Mutating a minibinder against an aldehyde ferredoxin oxidoreductase C-terminal domain-containing protein

The target was an aldehyde ferredoxin oxidoreductase C-terminal domain-containing protein from Sutterellaceae.

Target sequence: MLNSLYNRDPMSHGHINFTRCGLPIDVQKRIGEKFWGSPDTVDAIGDYTPTNIYKMKRLQWVVARKELHDMLGICSWTAPWEVSPLREKGYIGDIEMESKVFRAVTGIEMTQDDLDKAGLRAFILQRLYTMRQLKSRNPRQDHDQYPEWIFWDPKDKAPFTKGTIRMERSDIEKSFDLFYGLMDFDVKTGAPTEKSLKEYGLDFALPTMKQEGLM

Starting binder sequence: SRFKSIADVFNKLANVFEDFSETISYLKKMAREHGEEIEKFAEKIENGDFSDDDFDDDDEEYDPYMVAIYLKMVFSGMTGMSVPALIRELQKQ

In silico complex, binder last:
């Protein structure tokens, strides 16, 4: 889903897949529960599990962090800091590392929430540019697409897990519904709303988007 | 990378962040005491030669396996260094 949101370029800047790295499922569930509210954040070992709001909350978090790291010029800092090798910490790490690094480098006090919001602002701005480039009011239809081979390959294995259960198209559509809902986007089109633009300080773009017939 | 070595990265992070200092000290200790075992687990992870059965759900520690995962996840992808190379760098410290 991350690649479908970003220019269809198979970018290597995404977050590491815990299952492919061999991270034990009980550790993954503890991390998911702590940071995104439920052990349902993660798939079962070896098999795809149905999408849910917690998986989409984690995706929103990944999007924020990807944009934040790009703005800070810290591509090598996409490391999964939510994991620790320390058993006394239950192998759970620290997701406020970027605010600590930012303060140490700049002397500027910003909370991790402030920085994550800035990351999501950058994502929304890029989506507005994508809509202008495509001349489309419907980025869900005209941009946010999965490759067709994910759904039909008879020897399909879950491309993001080690299991044999492939993704269902209805599950991908539900994922977009949930993600657009979290972002306050129009669920039918995947376009940002005036509400979402105002929330992220992007309402300066409204006149241009309206003049071009894109909002 | 802009870093001279992985040891420079670890030391700079530990110097700025107290919580990360504990992690680096632990990784150095594990590299010295269990380096060969960590490398064997890292090879299994690299080859996809692992399963949920490799992670025992009783009370036994998984420390060398978790260190191998952590080095693979955090530093191997960032630096392009293999886990054996990362172990050697940690042992220099």
């Amino acid at each position: 889903m991350l690649n479908s949101l970003y220019n269809r370029d198979p970018m290597s800047h995404g977050h590491i897949n815990f299952t492919r790295c061999g991270l034990p499922i009980d550790v993954q569930k503890r991390i998911g529960e702590k940071f995104w509210g439920s052990p349902d954040t993660v798939d079962a070992i070896g098999d795809y599990t149905p999408t849910n709001i917690y998986k989409m909350k984690r995706l929103q978090w990944v999007v924020a962090r990807k944009e934040l790291h790009d703005m800070l010029g810290i591509c090598s800092w996409t490391a999964p800091w939510e994991v620790s090798p320390l058993r006394e910490k239950g192998y759970i790490g620290d997701i406020e590392m970027e605010s600590k690094v930012f303060r140490a480098v700049t002397g500027i006090e910003m909370t991790q929430d402030d920085l994550d919001k800035a990351g999501l602002r950058a994502f929304i701005l890029q989506r507005l540019y994508t809509m202008r480039q495509l001349k489309s009011r419907n980025p869900r239809q005209d941009h946010d697409q999965y490759p067709e081979w994910i759904f039909w390959d008879p020897k399909d294995k879950a491309p993001f897990t080690k299991g044999t259960i492939r993704m269902e198209r209805s599950d991908i559509e539900k994922s977009f519904d949930l993600f657009y809902g979290l972002m306050d986007f129009d669920v039918k089109t995947g376009a940002p709303t005036e509400k979402s633009l105002k929330e992220y300080g992007l309402d300066f773009a409204l006149p241009t988007m309206k003049q071009e017939g894109l909002m | 990378s802009r870093f001279k070595s992985i040891a420079d990265v670890f030391n700079k992070l530990a110097n700025v962040f107290e919580d990360f200092s504990e992690t680096i000290s632990y990784l150095k200790k594990m590299a010295r005491e269990h380096g060969e075992e960590i490398e064997k687990f890292a090879e299994k992870i690299e080859n996809g030669d692992f399963s949920d059965d490799d992670f025992d759900d009783d009370d036994e520690e998984y420390d060398p396996y978790m260190v191998a995962i952590y080095l693979k996840m955090v530093f191997s992808g960032m630096t392009g260094m293999s886990v054996p190379a990362l172990i050697r760098e940690l042992q220099k410290q």

All structures and effects on binding described here were computed, and none has been tested by experiment.

1. The starting binder served as the first template, meaning the best design so far, and received Y26->D and F55->Y. Y26, in helix 2, had rested against target P85 and L86, and the loop residue F55 against target P24. Together the mutations produced a large predicted loss in binding. The mutant could not be placed reliably on the target, so its contacts were unknown. Putting a short, charged side chain against proline and leucine was a plausible cause, but the added hydroxyl at position 55 could not be cleared of blame.

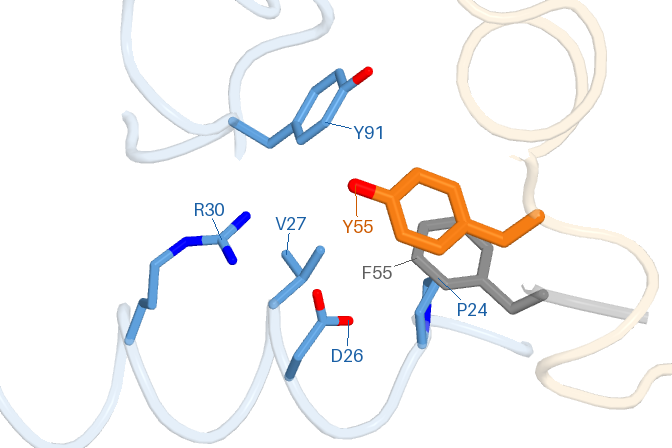
The F55->Y site with target P24, V27, R30 and Y91, showing the old side chain in gray, the new one in orange and target residues in blue. In every panel, a dashed line is a polar contact in that particular model; some don't hold up in repeat predictions, and the text doesn't count them.

2. The next mutant combined F50->Y in a loop with D63->Q in helix 3. F50 had touched target G22, while D63 had only grazed target R87 and Y91. Predicted recognition of the target continued essentially unaltered, and the template stayed. Y50 hydrogen-bonded to the backbone of target R20 and G22, and Q63 lay against target R87. Other contacts disappeared, including binder I45 with target C21 and binder F55 with target P24, so gains and losses may have cancelled.

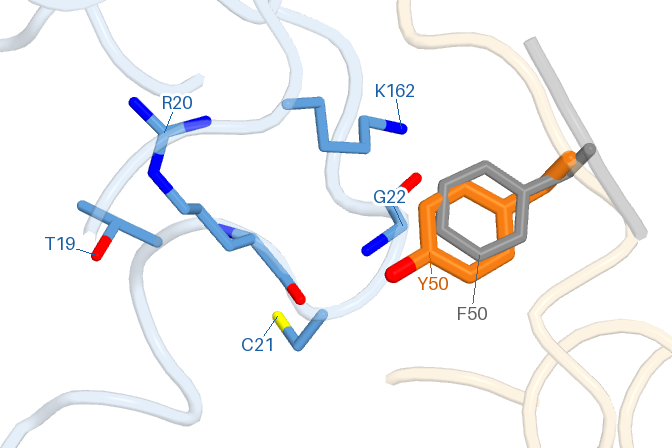
The F50->Y mutation beside target R20, C21 and G22.

3. I45->Y in helix 2 was paired with M73->Q in helix 3. Binder I45 had contacted target C21, and M73 had sat among target I16, F18, C21 and V83. With both in place, the modelled binder plausibly bound worse, and it was set aside. Y45 still reached C21, but Q73 touched only C21 and P80 of the target. A polar amide probably suited this greasy patch less well than methionine, although the pairing left each mutation's share open.

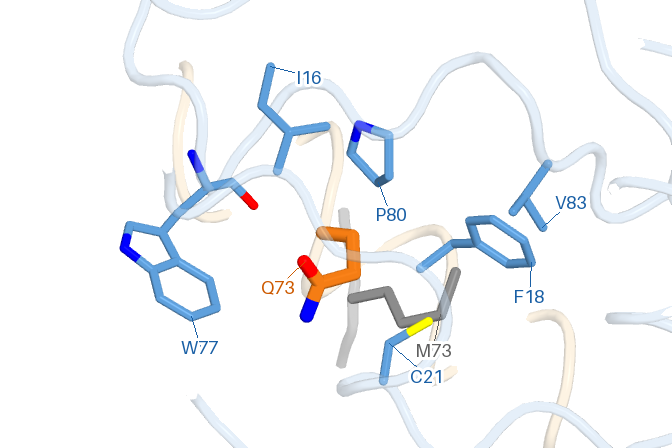
The M73->Q mutation among target I16, F18, C21, P80 and V83.

4. I69->V shortened a helix 3 side chain that had leaned on target G22 and L23. Carrying it, the mutant was predicted to be a stronger binder, and it became the template. V69 kept the same partners, and binder K72 now reached target C21. Removing a methylene group may have let the helix settle more comfortably against this target loop, where glycine offers little but backbone to lie on.

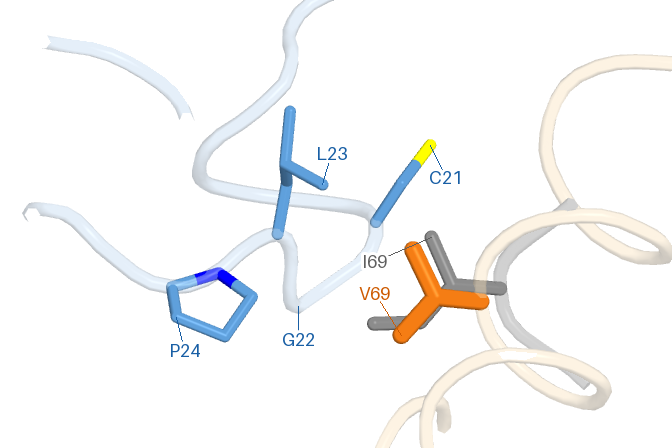
The I69->V mutation next to target C21, G22, L23 and P24.

5. K12->F in helix 1 came with F17->N in the following loop. Neither old residue had a consistent target contact in the current template, although F17 had touched target M97 and K100 in the starting model. For this binder, the pair helped predicted binding, and both were carried forward. F12 nestled against target W77 and V101, while N17 hydrogen-bonded to target D94 and K100 and also touched M97. The likely explanation was a better match of chemistry, with a ring on hydrophobic surface and an amide beside charged groups, but neither mutation was tested alone.

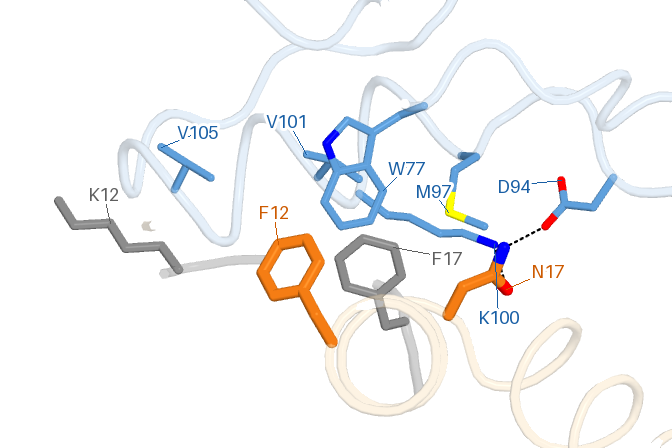
K12->F and F17->N near target W77, D94, M97, K100 and V101, with the old binder laid onto the new pose.

6. This mutant carried V16->Y in helix 1 and D19->Y in helix 2. V16 had touched target A104, and D19 had formed a salt bridge with target K89 while sitting near the like-charged target D94. With these mutations, the binder was expected to bind much less tightly, so the template stayed. Y16 contacted target V101 and A104, and Y19 hydrogen-bonded to target S84 and lay along K89. However, the D19 salt bridge was gone, as were those from binder D57 to target R30 and binder E60 to target R87. The bulky rings may have shifted the binder enough to break even distant charge pairs.

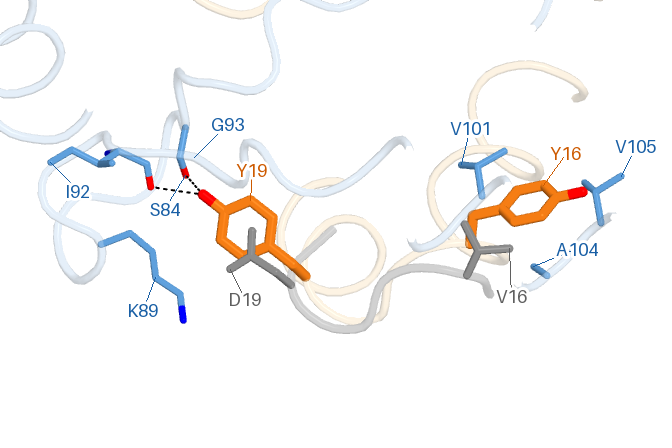
V16->Y and D19->Y with target S84, K89, V101 and A104.

7. V16->Q changed the same neighbor of target A104, this time alone. Introduced into the template, it produced a predicted loss in binding and was dropped. Q16 only brushed target K100 and A104, and binder M78 lost touch with target W77. A compact hydrophobic side chain apparently fitted against this target helix better than a longer, polar one.

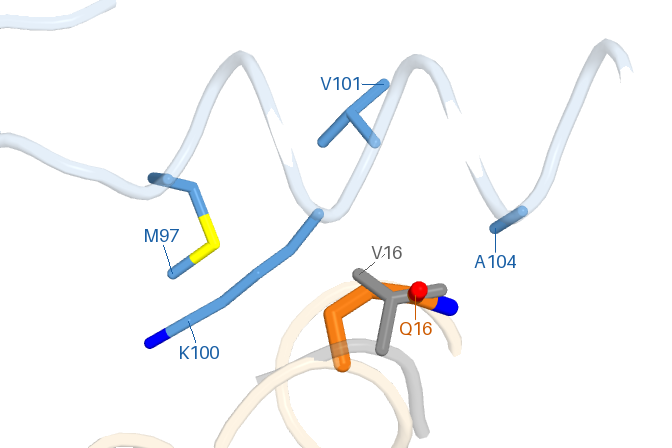
The V16->Q mutation facing target M97, K100, V101 and A104.

8. F50->H was combined with Y65->S. F50 had touched target G22, while Y65, in helix 3, had hydrogen-bonded to the G22 backbone and rested on target P24. Recognition of the target deteriorated in the prediction, and neither mutation was kept. H50 still met G22, but S65 made no lasting contact, and binder F55 parted from target V27 and Y91. Y65->S was the likelier culprit, since serine retains a hydroxyl but lacks tyrosine's reach and ring, though the comparison did not isolate it.

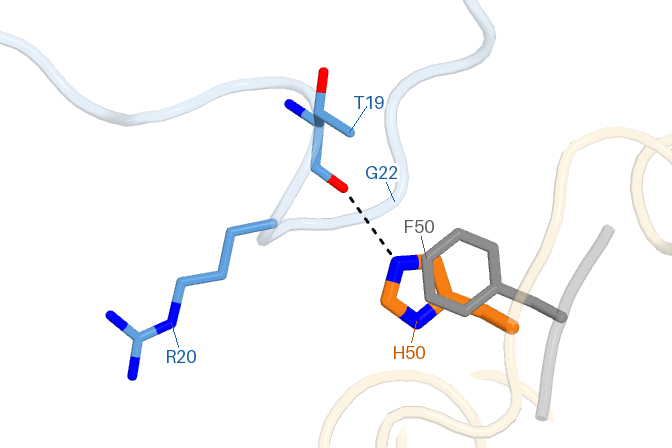
The F50->H mutation near target T19, R20 and G22.

9. F3->I replaced a residue in the N-terminal loop that had lain against target W77. In the model, the binder plausibly bound about the same, and the template kept F3. I3 also reached W77, suggesting that hydrophobic contact was enough here and an aromatic ring was optional.

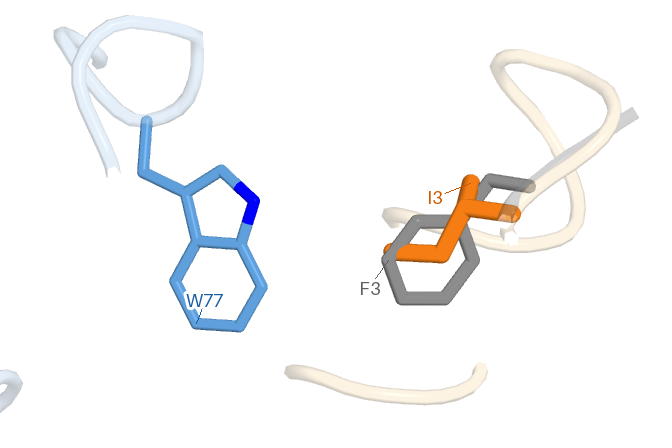
The F3->I mutation beside target W77.

10. M73->Y altered the helix 3 methionine, which in this template contacted target I16, F18, C21, P80 and V83. Carrying it, the mutant was a weaker binder than the template by prediction, and was discarded. Y73 gained a hydrogen bond to the backbone of target I16 but no longer touched V83, and binder K72 lost target C21. Glutamine at this position had also given up V83. Methionine, both flexible and nonpolar, probably followed the shape of the patch better than either replacement.

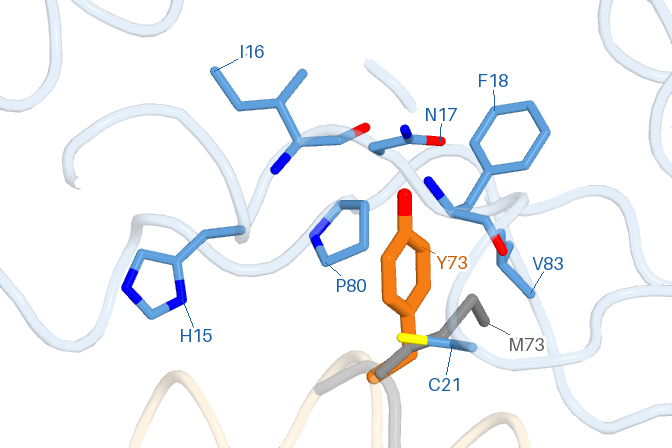
The M73->Y mutation among target I16, F18, C21, P80 and V83.

11. L13->F enlarged a helix 1 residue that had touched target W77 and W81. For this binder, the mutation was computed to be roughly neutral, so L13 stayed. F13 kept W81 but exchanged W77 for target M97 and V101, apparently trading one hydrophobic contact area for another of similar value.

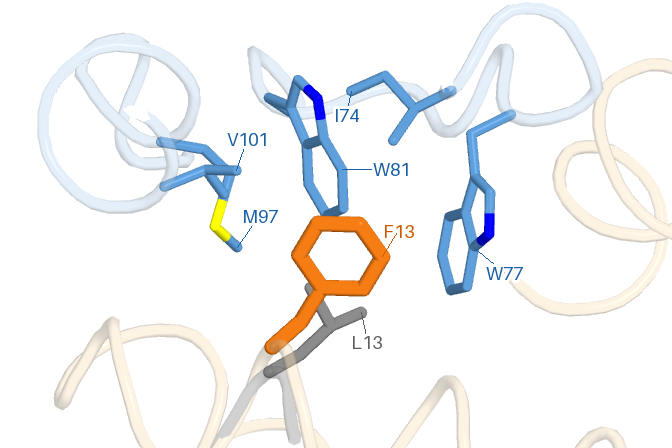
The L13->F mutation with target W77, W81, M97 and V101.

12. L13->I put an isomer in place of the same leucine beside target W77 and W81. With it, the binder was expected to bind about as tightly, and the template was unchanged. I13 retained both tryptophans. Taken with the phenylalanine result, this suggested that the site accepted several hydrophobic shapes without favoring any.

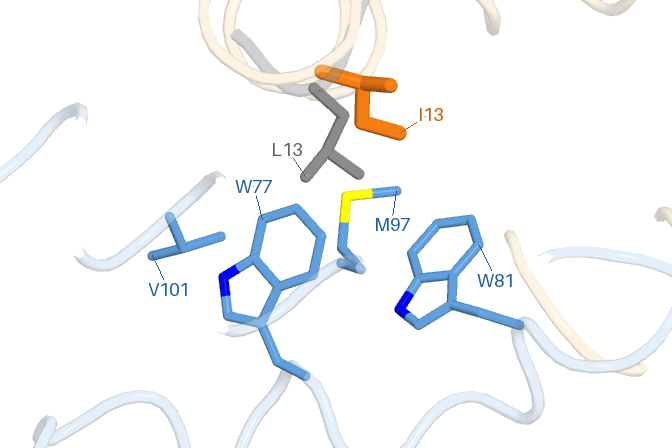
The L13->I mutation with target W77, W81, M97 and V101.

13. F12->E and N17->F were made together. F12 had contacted target W77 and V101, and N17 had hydrogen-bonded to target D94 and K100. Introduced into the template, the pair produced a large loss in predicted binding and was rejected. E12 found no stable partner, while F17 touched target M97, K100 and V101 without the hydrogen bonds. Binder F20 also lost target W81, and binder E22 lost its salt bridge to target K89. This reinforced the case for F12 and N17 as a pair, but again did not show which mattered more.

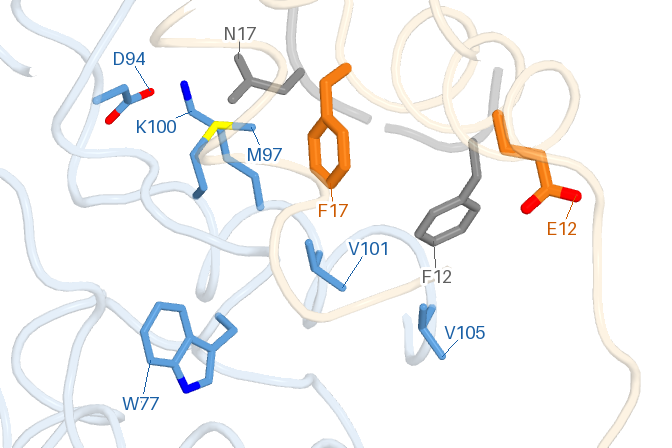
F12->E and N17->F near target W77, D94, M97, K100 and V101.

14. T23->Y changed a helix 2 residue whose only partner had been target P85. Predicted recognition of the target improved, and this mutant became the template. Binder Y23 spread across target S84, P85 and L86 and hydrogen-bonded to S84. Binder V16 also shifted from target A104 toward K100 and V101. Tyrosine probably suited this loop because its ring could cover nonpolar surface beyond threonine's reach while still offering a polar group.

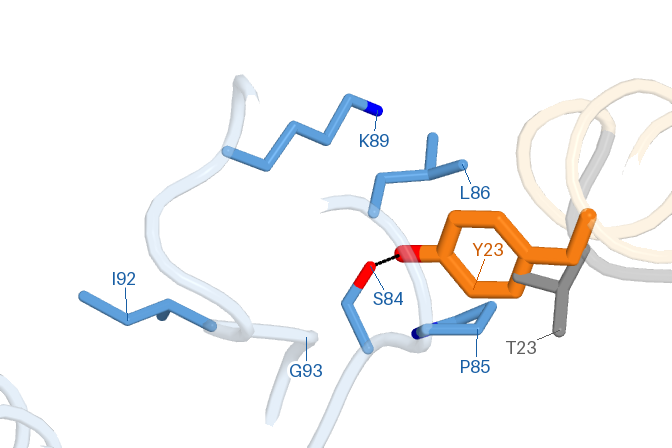
The T23->Y mutation along target S84, P85 and L86.

15. V16->K was paired with L27->M in helix 2. V16 now lay against target M97, K100 and V101, whereas L27 only skimmed target P85. With both mutations, the modelled binder bound far worse, and the template stayed. K16 made only glancing contact with target A104, and M27 had no steady partner. Binder F3 and F12 both lost target W77, and F12 lost V101 too. A long, positive side chain near target K100 may have pushed helix 1 away. That fitted the poor results with glutamine and tyrosine at position 16, though a contribution from L27->M could not be excluded.

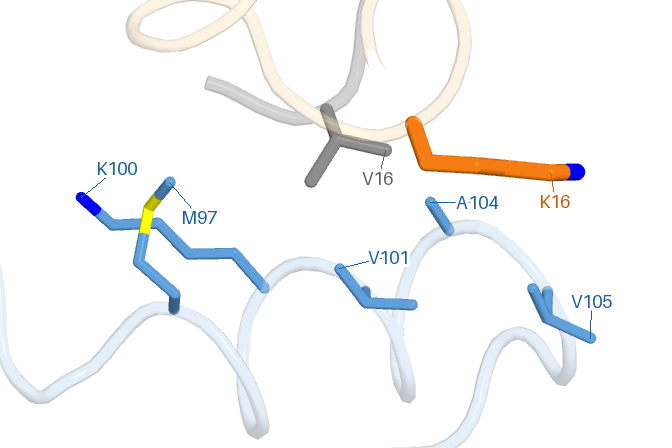
The V16->K mutation facing target M97, K100, V101 and A104.

16. D58->E lengthened an acidic loop residue that had been in marginal contact with target R87. Carrying it, the mutant was predicted to be much the same binder as the template, and D58 was retained. E58 had no persistent target contact, so this position probably contributed little with either side chain.

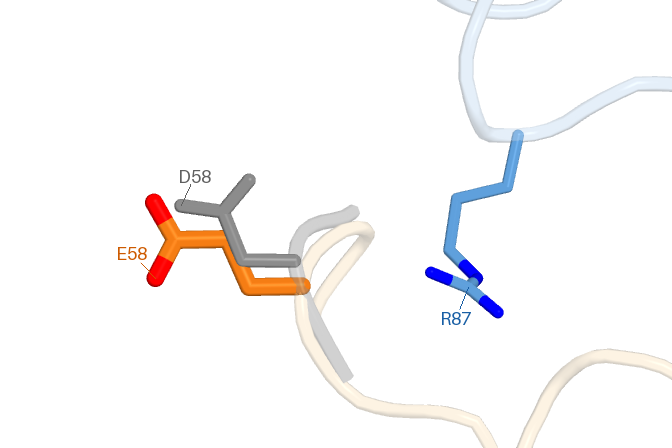
The D58->E mutation near target R87.

The best design overall was mutant 14, which carried K12->F, F17->N, T23->Y and I69->V. Its modelled interface was confident, and it was predicted to bind far better than the starting binder.

Final binder sequence: SRFKSIADVFNFLANVNEDFSEYISYLKKMAREHGEEIEKFAEKIENGDFSDDDFDDDDEEYDPYMVAVYLKMVFSGMTGMSVPALIRELQKQ

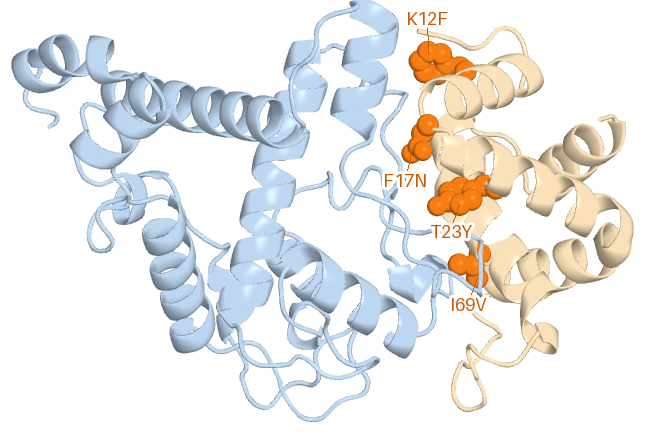
The whole final complex, with the target in pale blue, the binder in pale orange and the side chains that differ from the start as orange spheres.

For this target, the predictions favored hydrophobic cover over W77, W81, M97 and V101, supplied by binder F3, F12, L13, V16 and F20. Positions 3 and 13 tolerated other hydrophobic side chains, whereas position 16 did best with the small valine. At the polar edge of that patch, binder N17 offered an amide to target D94. The target's S84 to L86 loop favored tyrosine at binder position 23, with Y26 and Y70 alongside. Around target F18 to P24 and V83, the models favored a compact V69, a flexible, nonpolar M73 and probably the long reach of Y65. Acidic binder residues completed the interface, with D19 and E22 pairing with target K89, D57 with R30, and E60 and D63 with R87.

The clearest things to avoid, according to the predictions, were glutamine at binder position 16 and tyrosine at 73, each of which did harm alone. Paired mutations also cautioned against lysine or tyrosine at 16, glutamine at 73, replacing the rings at 12, 26 or 65 with polar or acidic side chains, and giving up N17 or D19. An added hydrogen bond was no guarantee of a predicted gain, especially when existing contacts were lost along the way.